# A nanobody against a PilZ domain-containing protein

The target, a PilZ domain-containing protein from Spirochaetota: MNTQDLRKEYRIPANELPPEYTRFTILLGHEHEAEVQTADLSLGGFGFITDRTLDDFIQGSRLVLYPLGRDQPLYGIVVHAATTDKGTRVGVQLQELGGYQEYRTAIQKILQHIDRTNQS

The starting nanobody, numbered sequentially along its chain: QVQLQESGGGLVQAGGSLRLSCAASGSTSGIALMGWYRQAPGKEREFVAAIAYSGRRFYADSVKGRFTISRDNAKNTVYLQMNSLKPEDTAVYYCAVFTSVPGGEMYWGQGTQVTVSS

Folding the sequences together gives this model.
Amino acid sequence: MNTQDLRKEYRIPANELPPEYTRFTILLGHEHEAEVQTADLSLGGFGFITDRTLDDFIQGSRLVLYPLGRDQPLYGIVVHAATTDKGTRVGVQLQELGGYQEYRTAIQKILQHIDRTNQS
Amino acid sequence: QVQLQESGGGLVQAGGSLRLSCAASGSTSGIALMGWYRQAPGKEREFVAAIAYSGRRFYADSVKGRFTISRDNAKNTVYLQMNSLKPEDTAVYYCAVFTSVPGGEMYWGQGTQVTVSS
Repeated sequence: MNTQDLRKEYRIPANELPPEYTRFTILLGHEHEAEVQTADLSLGGFGFITDRTLDDFIQGSRLVLYPLGRDQPLYGIVVHAATTDKGTRVGVQLQELGGYQEYRTAIQKILQHIDRTNQS
Repeated sequence: QVQLQESGGGLVQAGGSLRLSCAASGSTSGIALMGWYRQAPGKEREFVAAIAYSGRRFYADSVKGRFTISRDNAKNTVYLQMNSLKPEDTAVYYCAVFTSVPGGEMYWGQGTQVTVSS
């Protein structure tokens, strides 16, 4: 993993995230909300694990999601989903809508911290 | 396809109130989130507030405590009560609707002008 790479594709594992980004609530349809466990995230993407079934995460499906304690929605599109021994693993591409600018700023700060640590 | 009809914008003095409405029609099954964005001249469109079908509400920090969002699910209508308005709230306000099934879409209204004079 290239920790000096600040491009959209660099993924921060959950154990390096502030607590508010370790779990998200997702709105899958008009009646469904679920809490999910963050696997990793990046400037442009969000990966999570859930006990919900694969059927809820068809490629191209849209999600509204928000991290613990935040009041601004993020918007995403499912790009990949698979069953694993830890649950359903889902990858989401984030859209530049809702609270994305606050999210981007927070992730950039985390990436800067990681970069400074690796340069020390 | 979803059509959006906004109303309720206008001119108001600072400290005043306005109430925006937006009614969704057409293929409205699967509407998961309804809300409002705004765009001031020379600035990018920014999130204001949203409400999920479940009733969970979301607000931008700049409007918390002053704006209240609500929805009538039977009418597919979202409302934004804007109190304690400030000149910096001046913008075109856009209704936005997110659908969730399959290949869900983001739909936008044509916008309604809100002008807050000092």

All structures and effects on binding described here were computed predictions, not measurements.

## CDR2 and CDR3 around target residues 29–33

The first step, S54→R/T99→S, was computed to tighten binding. Binder S54 had hydrogen-bonded to target E33, whereas R54 lay against target E31, and binder A32 gained contact with target H30. Position 99 made no lasting contact in either form. Arginine plausibly suited this acidic patch, although its effect was not isolated. Both substitutions entered the working design.

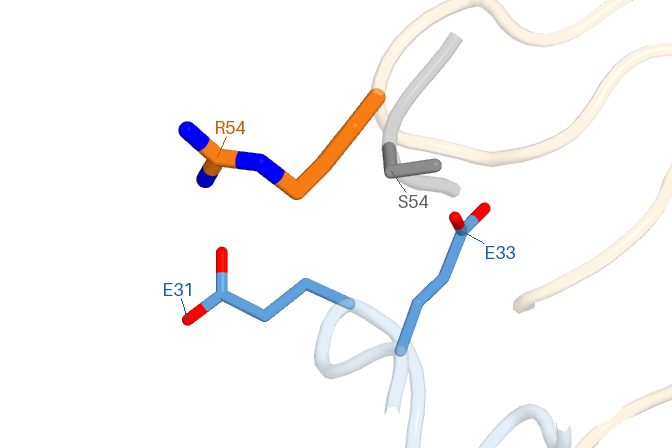
S54→R beside target E31 and E33, with the old side chain gray, the new one orange and target residues blue. Only one of the repeated predictions is pictured each time, with dashes for its possible hydrogen bonds; the text follows the consensus of the predictions, so the two can differ.

Against the working design, R56→Y/S100→H was predicted to make a far poorer binder. Binder R56 had rested on target Y66, while S100 touched target G29 and hydrogen-bonded to the backbone of target H30. The variant could not be placed reliably and was dropped. Histidine may have been too large so close to the target backbone.

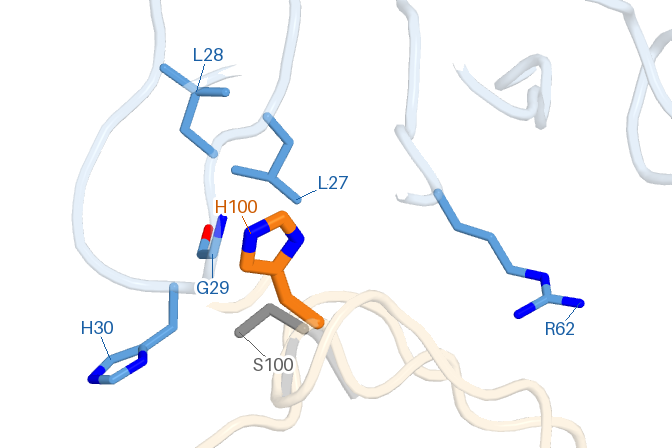
S100→H near target G29, H30 and R62.

Under S29→W/L33→F/S100→T, predicted binding was much worse, and no dependable complex emerged. Binder S29 had only grazed target H30, and S100 had met the same loop, but L33 had nestled against target V64, P73 and Y75. A phenyl ring may have overfilled that hydrophobic site. The working design stood.

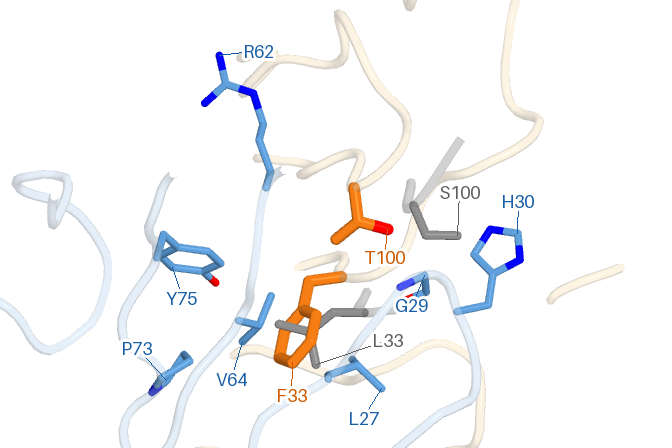
L33→F and S100→T with target G29, H30, V64, P73 and Y75.

## The surface around target H30 and R62

The binding outlook for G103→I/M106→L was likely neutral, and the pair was not kept. Binder G103 had shared a backbone hydrogen bond with target R62, while I103 leaned on target S61 instead. L106 preserved methionine's contact with target Y75. Elsewhere, binder L33 reached target L27 and binder F98 left target Y75, so gains and losses may have cancelled.

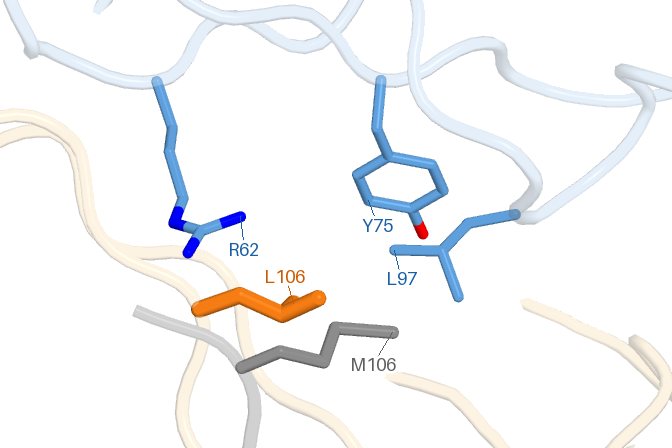
M106→L among target R62, Y75 and L97.

Weaker binding was computed for S29→T/A32→E/G103→D, which was set aside. Binder T29 made no stable contact, and D103 kept the backbone bond to target R62. Where A32 had touched target H30, E32 bonded to its backbone and met target L27. However, binder Y53 lost target E31 and binder S100 lost target G29. Added negative charge may have been unwelcome near the target's glutamates.

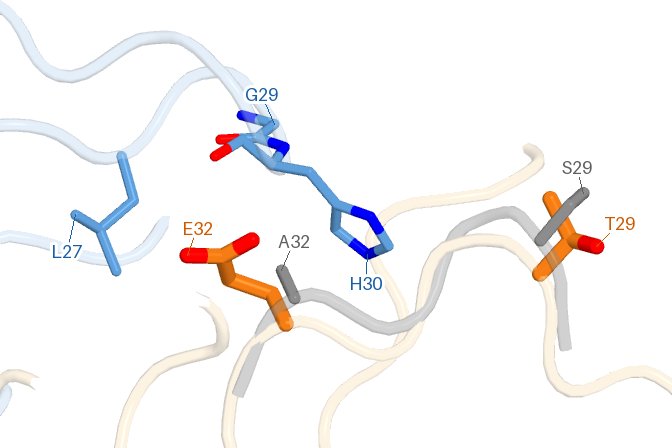
A32→E and S29→T beside target L27, G29 and H30.

Y53→F/S100→T/G104→L was predicted to give a poorer binder than the working design and was discarded. Binder F53 retained tyrosine's packing against target H30 and E31. T100 still touched target G29 but lacked serine's bond to the H30 backbone, and L104 lacked glycine's backbone bond to target R62. Losing these hydrogen bonds could explain the decline.

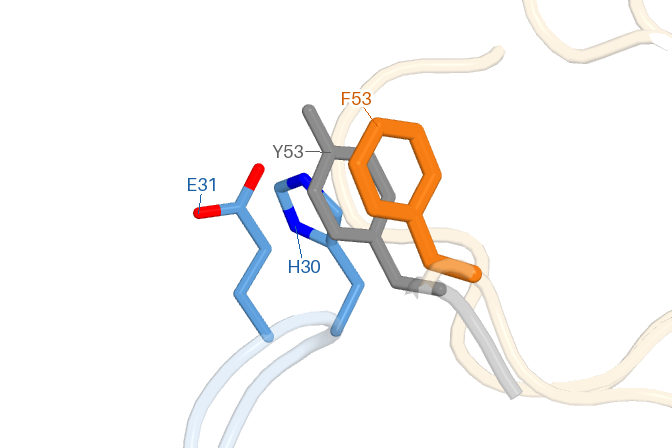
Y53→F against target H30 and E31.

## CDR2 against target Y66 and D71

Under R56→P/F58→I, modelled binding was far worse, with no trustworthy placement, and neither substitution was retained. Binder R56 had contacted target Y66, and F58 had spanned target Y66, D71, Q72 and P73. Isoleucine probably could not cover the same surface, and proline may have distorted the backbone.

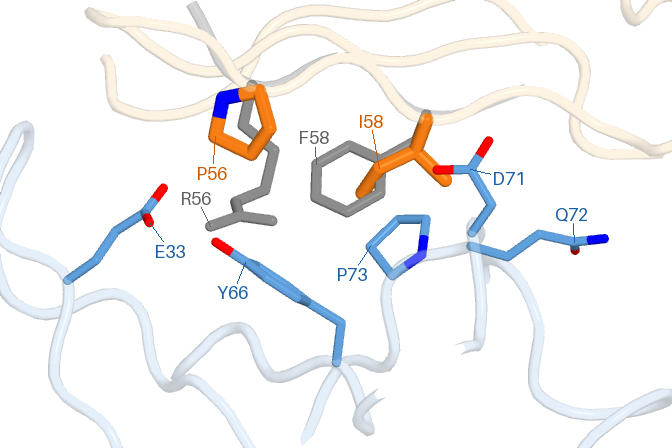
F58→I and R56→P, laid onto the earlier design's pose, with target Y66, D71, Q72 and P73.

For R56→K/P102→G/M106→L, the predicted outlook was positive. Binder K56 kept arginine's contact with target Y66 and added a salt bridge to target D71. Position 106 shifted from target Y75 to L97, while position 102 had no steady partner before or after. The new charge pair may have helped, but it was not tested alone. All three substitutions joined the working design.

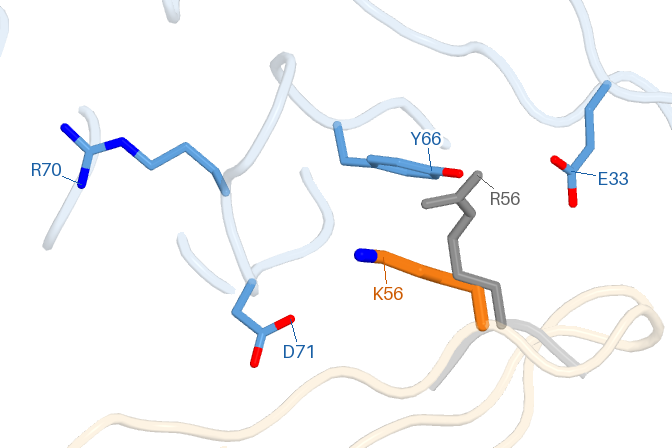
R56→K near target E33, Y66 and D71.

Much weaker binding was computed for S29→Q/K56→F/F58→R, which was not adopted. Binder Q29 lost the backbone hydrogen bond that S29 had made to target H30. F56 gave up target Y66 and the D71 salt bridge, merely brushing target E33. R58 paired with E33 and still met target Y66 and D71, but left Q72 and P73. The new salt bridge apparently could not repay these losses.

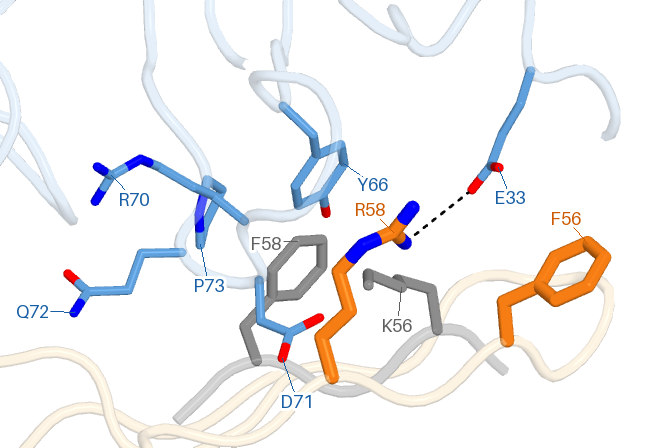
F58→R and K56→F with target E33, Y66, D71, Q72 and P73.

## The hydrophobic patch at target V64 and its rim

Against the working design, G30→L/L33→F/F98→L was predicted to bind far more poorly. Binder G30 had only skimmed target H30, but L33 had contacted target V64, P73 and Y75, and F98 had covered target R62, L63, V64 and Y75. Exchanging leucine and phenylalanine perhaps spoiled their joint fit despite preserving hydrophobicity. The variant had no reliable structure and was dropped.

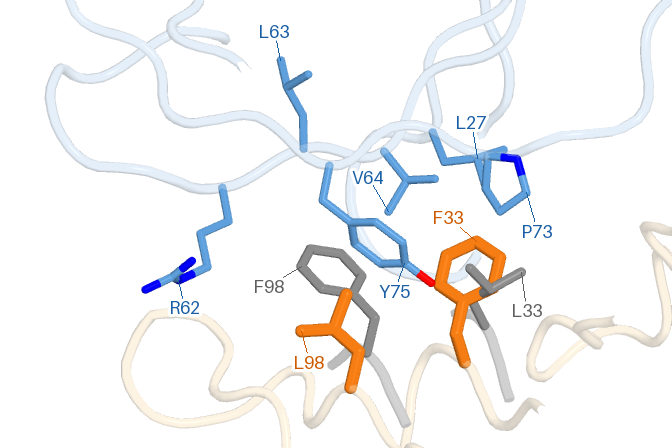
L33→F and F98→L around target R62, L63, V64 and Y75.

Under L33→F/F58→I/Y59→R, expected binding was again much worse, so the working design stayed. Binder Y59 had made only marginal contact with target D71, whereas L33 and F58 had both pressed on target P73. Disturbing that shared packing was a plausible cause, though the new complex was too uncertain to show it.

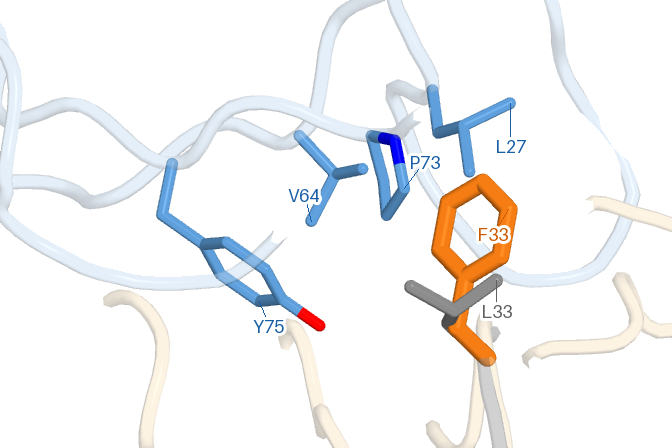
L33→F, laid onto the earlier design's pose, with target L27, V64, P73 and Y75.

The computed outlook for R54→W/S100→I/E105→Q was strongly negative. Binder R54 had lain against target E33, S100 had lightly touched target L28, G29 and H30, and E105 had grazed target R62. Removing a positive charge from the acidic patch, or crowding the loop, may have been responsible. No convincing binding mode appeared, and the set was abandoned.

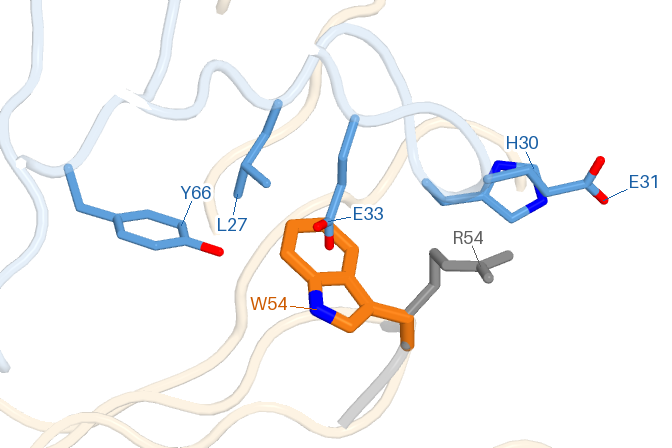
R54→W, laid onto the earlier design's pose, near target H30, E31 and E33.

Far weaker binding was computed for L33→F/R57→W, which was also dropped. The variant's placement was unresolved. Since binder R57 had scarcely reached target D71, suspicion again fell on replacing L33 against target V64, P73 and Y75, though tryptophan could have contributed.

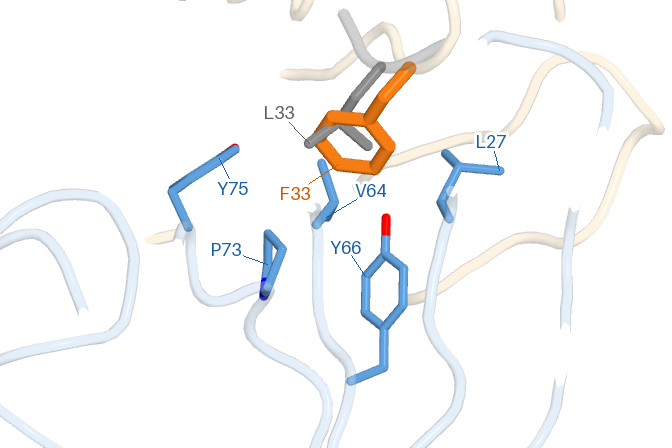
L33→F among target L27, V64, P73 and Y75.

Against the working design, A52→T/S100→T/E105→K was predicted to make a better binder. Glancing contacts became firmer packing, with binder T52 on target L27 and T100 on target L28 and G29. K105 lost glutamate's faint contact with target R62, and binder R54 moved from target E33 to a hydrogen bond with the E31 backbone. The threonines plausibly filled small gaps, and S100→T's earlier setbacks may have reflected its accompanying substitutions or a different background. All three were carried forward.

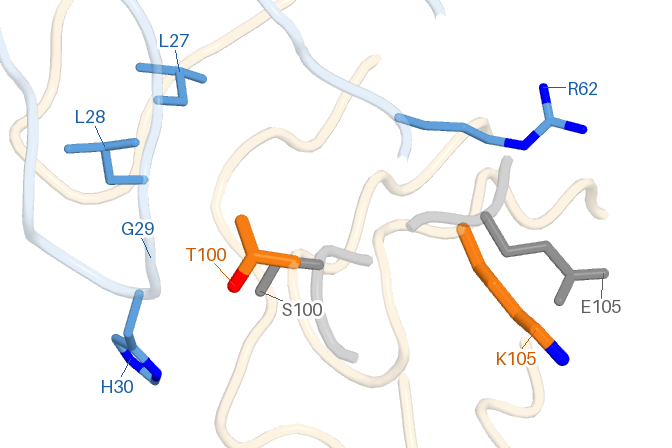
S100→T and E105→K with target L28, G29, H30 and R62.

## Binder position 58 and target residues 71–73

Under F58→T/F98→M/G103→Q, predicted binding was far worse, and the set was rejected. It removed the aromatic rings covering target Y66 and D71–P73 on one side and target R62–V64 on the other. It also replaced the glycine whose backbone bonded to target R62. Without a credible complex, these possible costs could not be separated.

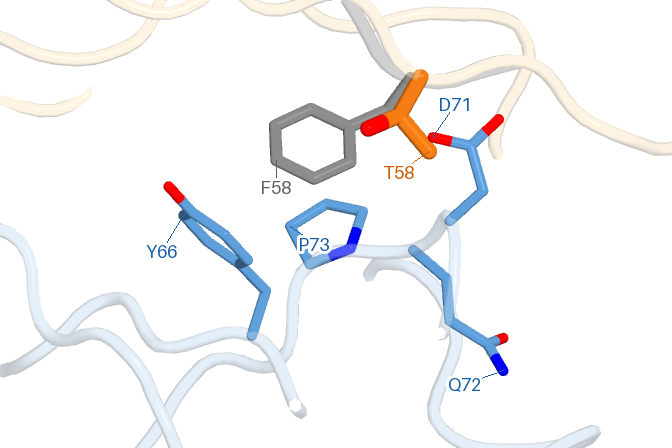
F58→T, laid onto the earlier design's pose, with target Y66, D71, Q72 and P73.

The modelled outlook for S29→Q/L33→Y/F58→L was strongly negative. Binder S29 had bonded through its backbone to target H30, and L33 had fitted against target L27, V64 and Y75. Tyrosine may have crowded that site, while leucine lacked the flat face that F58 had offered target Y66 and P73. The variant's position was uncertain, and it was not kept.

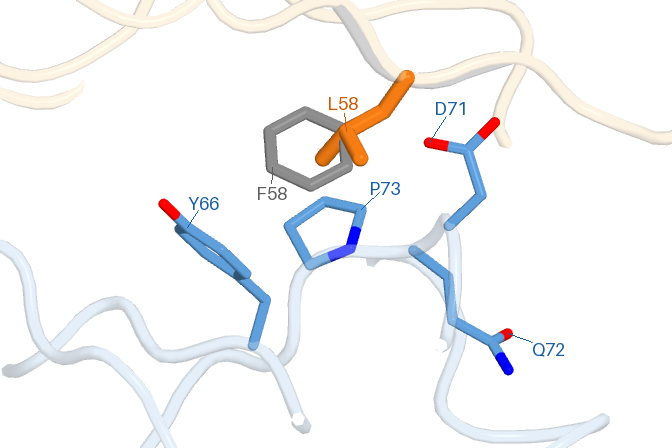
F58→L, laid onto the earlier design's pose, beside target Y66, D71, Q72 and P73.

Much weaker binding was computed for S29→T/F58→K/G104→W, leaving the working design unchanged. Binder S29 had bonded to target H30, and G104 had just brushed target R62. Lysine might have complemented target D71, but probably could not replace the broad packing of F58, and tryptophan may have strained CDR3. No reliable complex was available to check either idea.

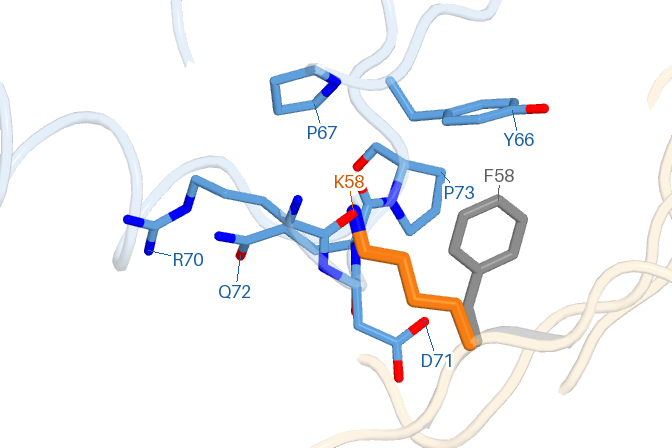
F58→K, laid onto the earlier design's pose, near target Y66, D71, Q72 and P73.

## The whole interface

The best design combined A52→T/S54→R/R56→K/T99→S/S100→T/P102→G/E105→K/M106→L. It was predicted to bind far better than the starting nanobody, with moderate confidence in its modelled interface.

Its sequence: QVQLQESGGGLVQAGGSLRLSCAASGSTSGIALMGWYRQAPGKEREFVAAITYRGKRFYADSVKGRFTISRDNAKNTVYLQMNSLKPEDTAVYYCAVFSTVGGGKLYWGQGTQVTVSS

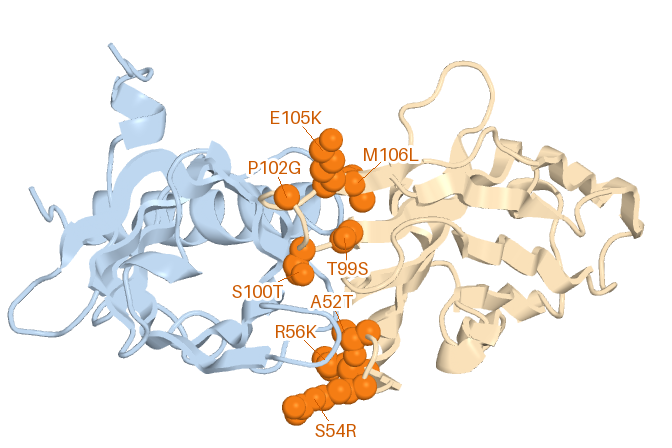
The final complex, with the target pale blue, the binder pale orange and side chains that differ from the start as orange spheres.

The predictions favored preserving the binder's hydrophobic centre: leucine at 33 against target L27, V64 and Y75, phenylalanine at 58 across target Y66 and D71–P73, and phenylalanine at 98 along target R62–V64. Binder framework residues Y37, F47, K64 and W108 added contacts but were never varied.

Around that centre, they favored positive side chains at binder positions 54 and 56, near target E31, E33 and D71, although the K56 salt bridge was absent from the final model. They also favored compact threonines at 52 and 100 beside target L27–G29, and retaining glycines at 103 and 104 near target R62.

The changes to avoid were aromatic rings at binder position 33, replacement of F58 or F98, and histidine or isoleucine at 100. Each always accompanied a large predicted loss, though none was tested alone.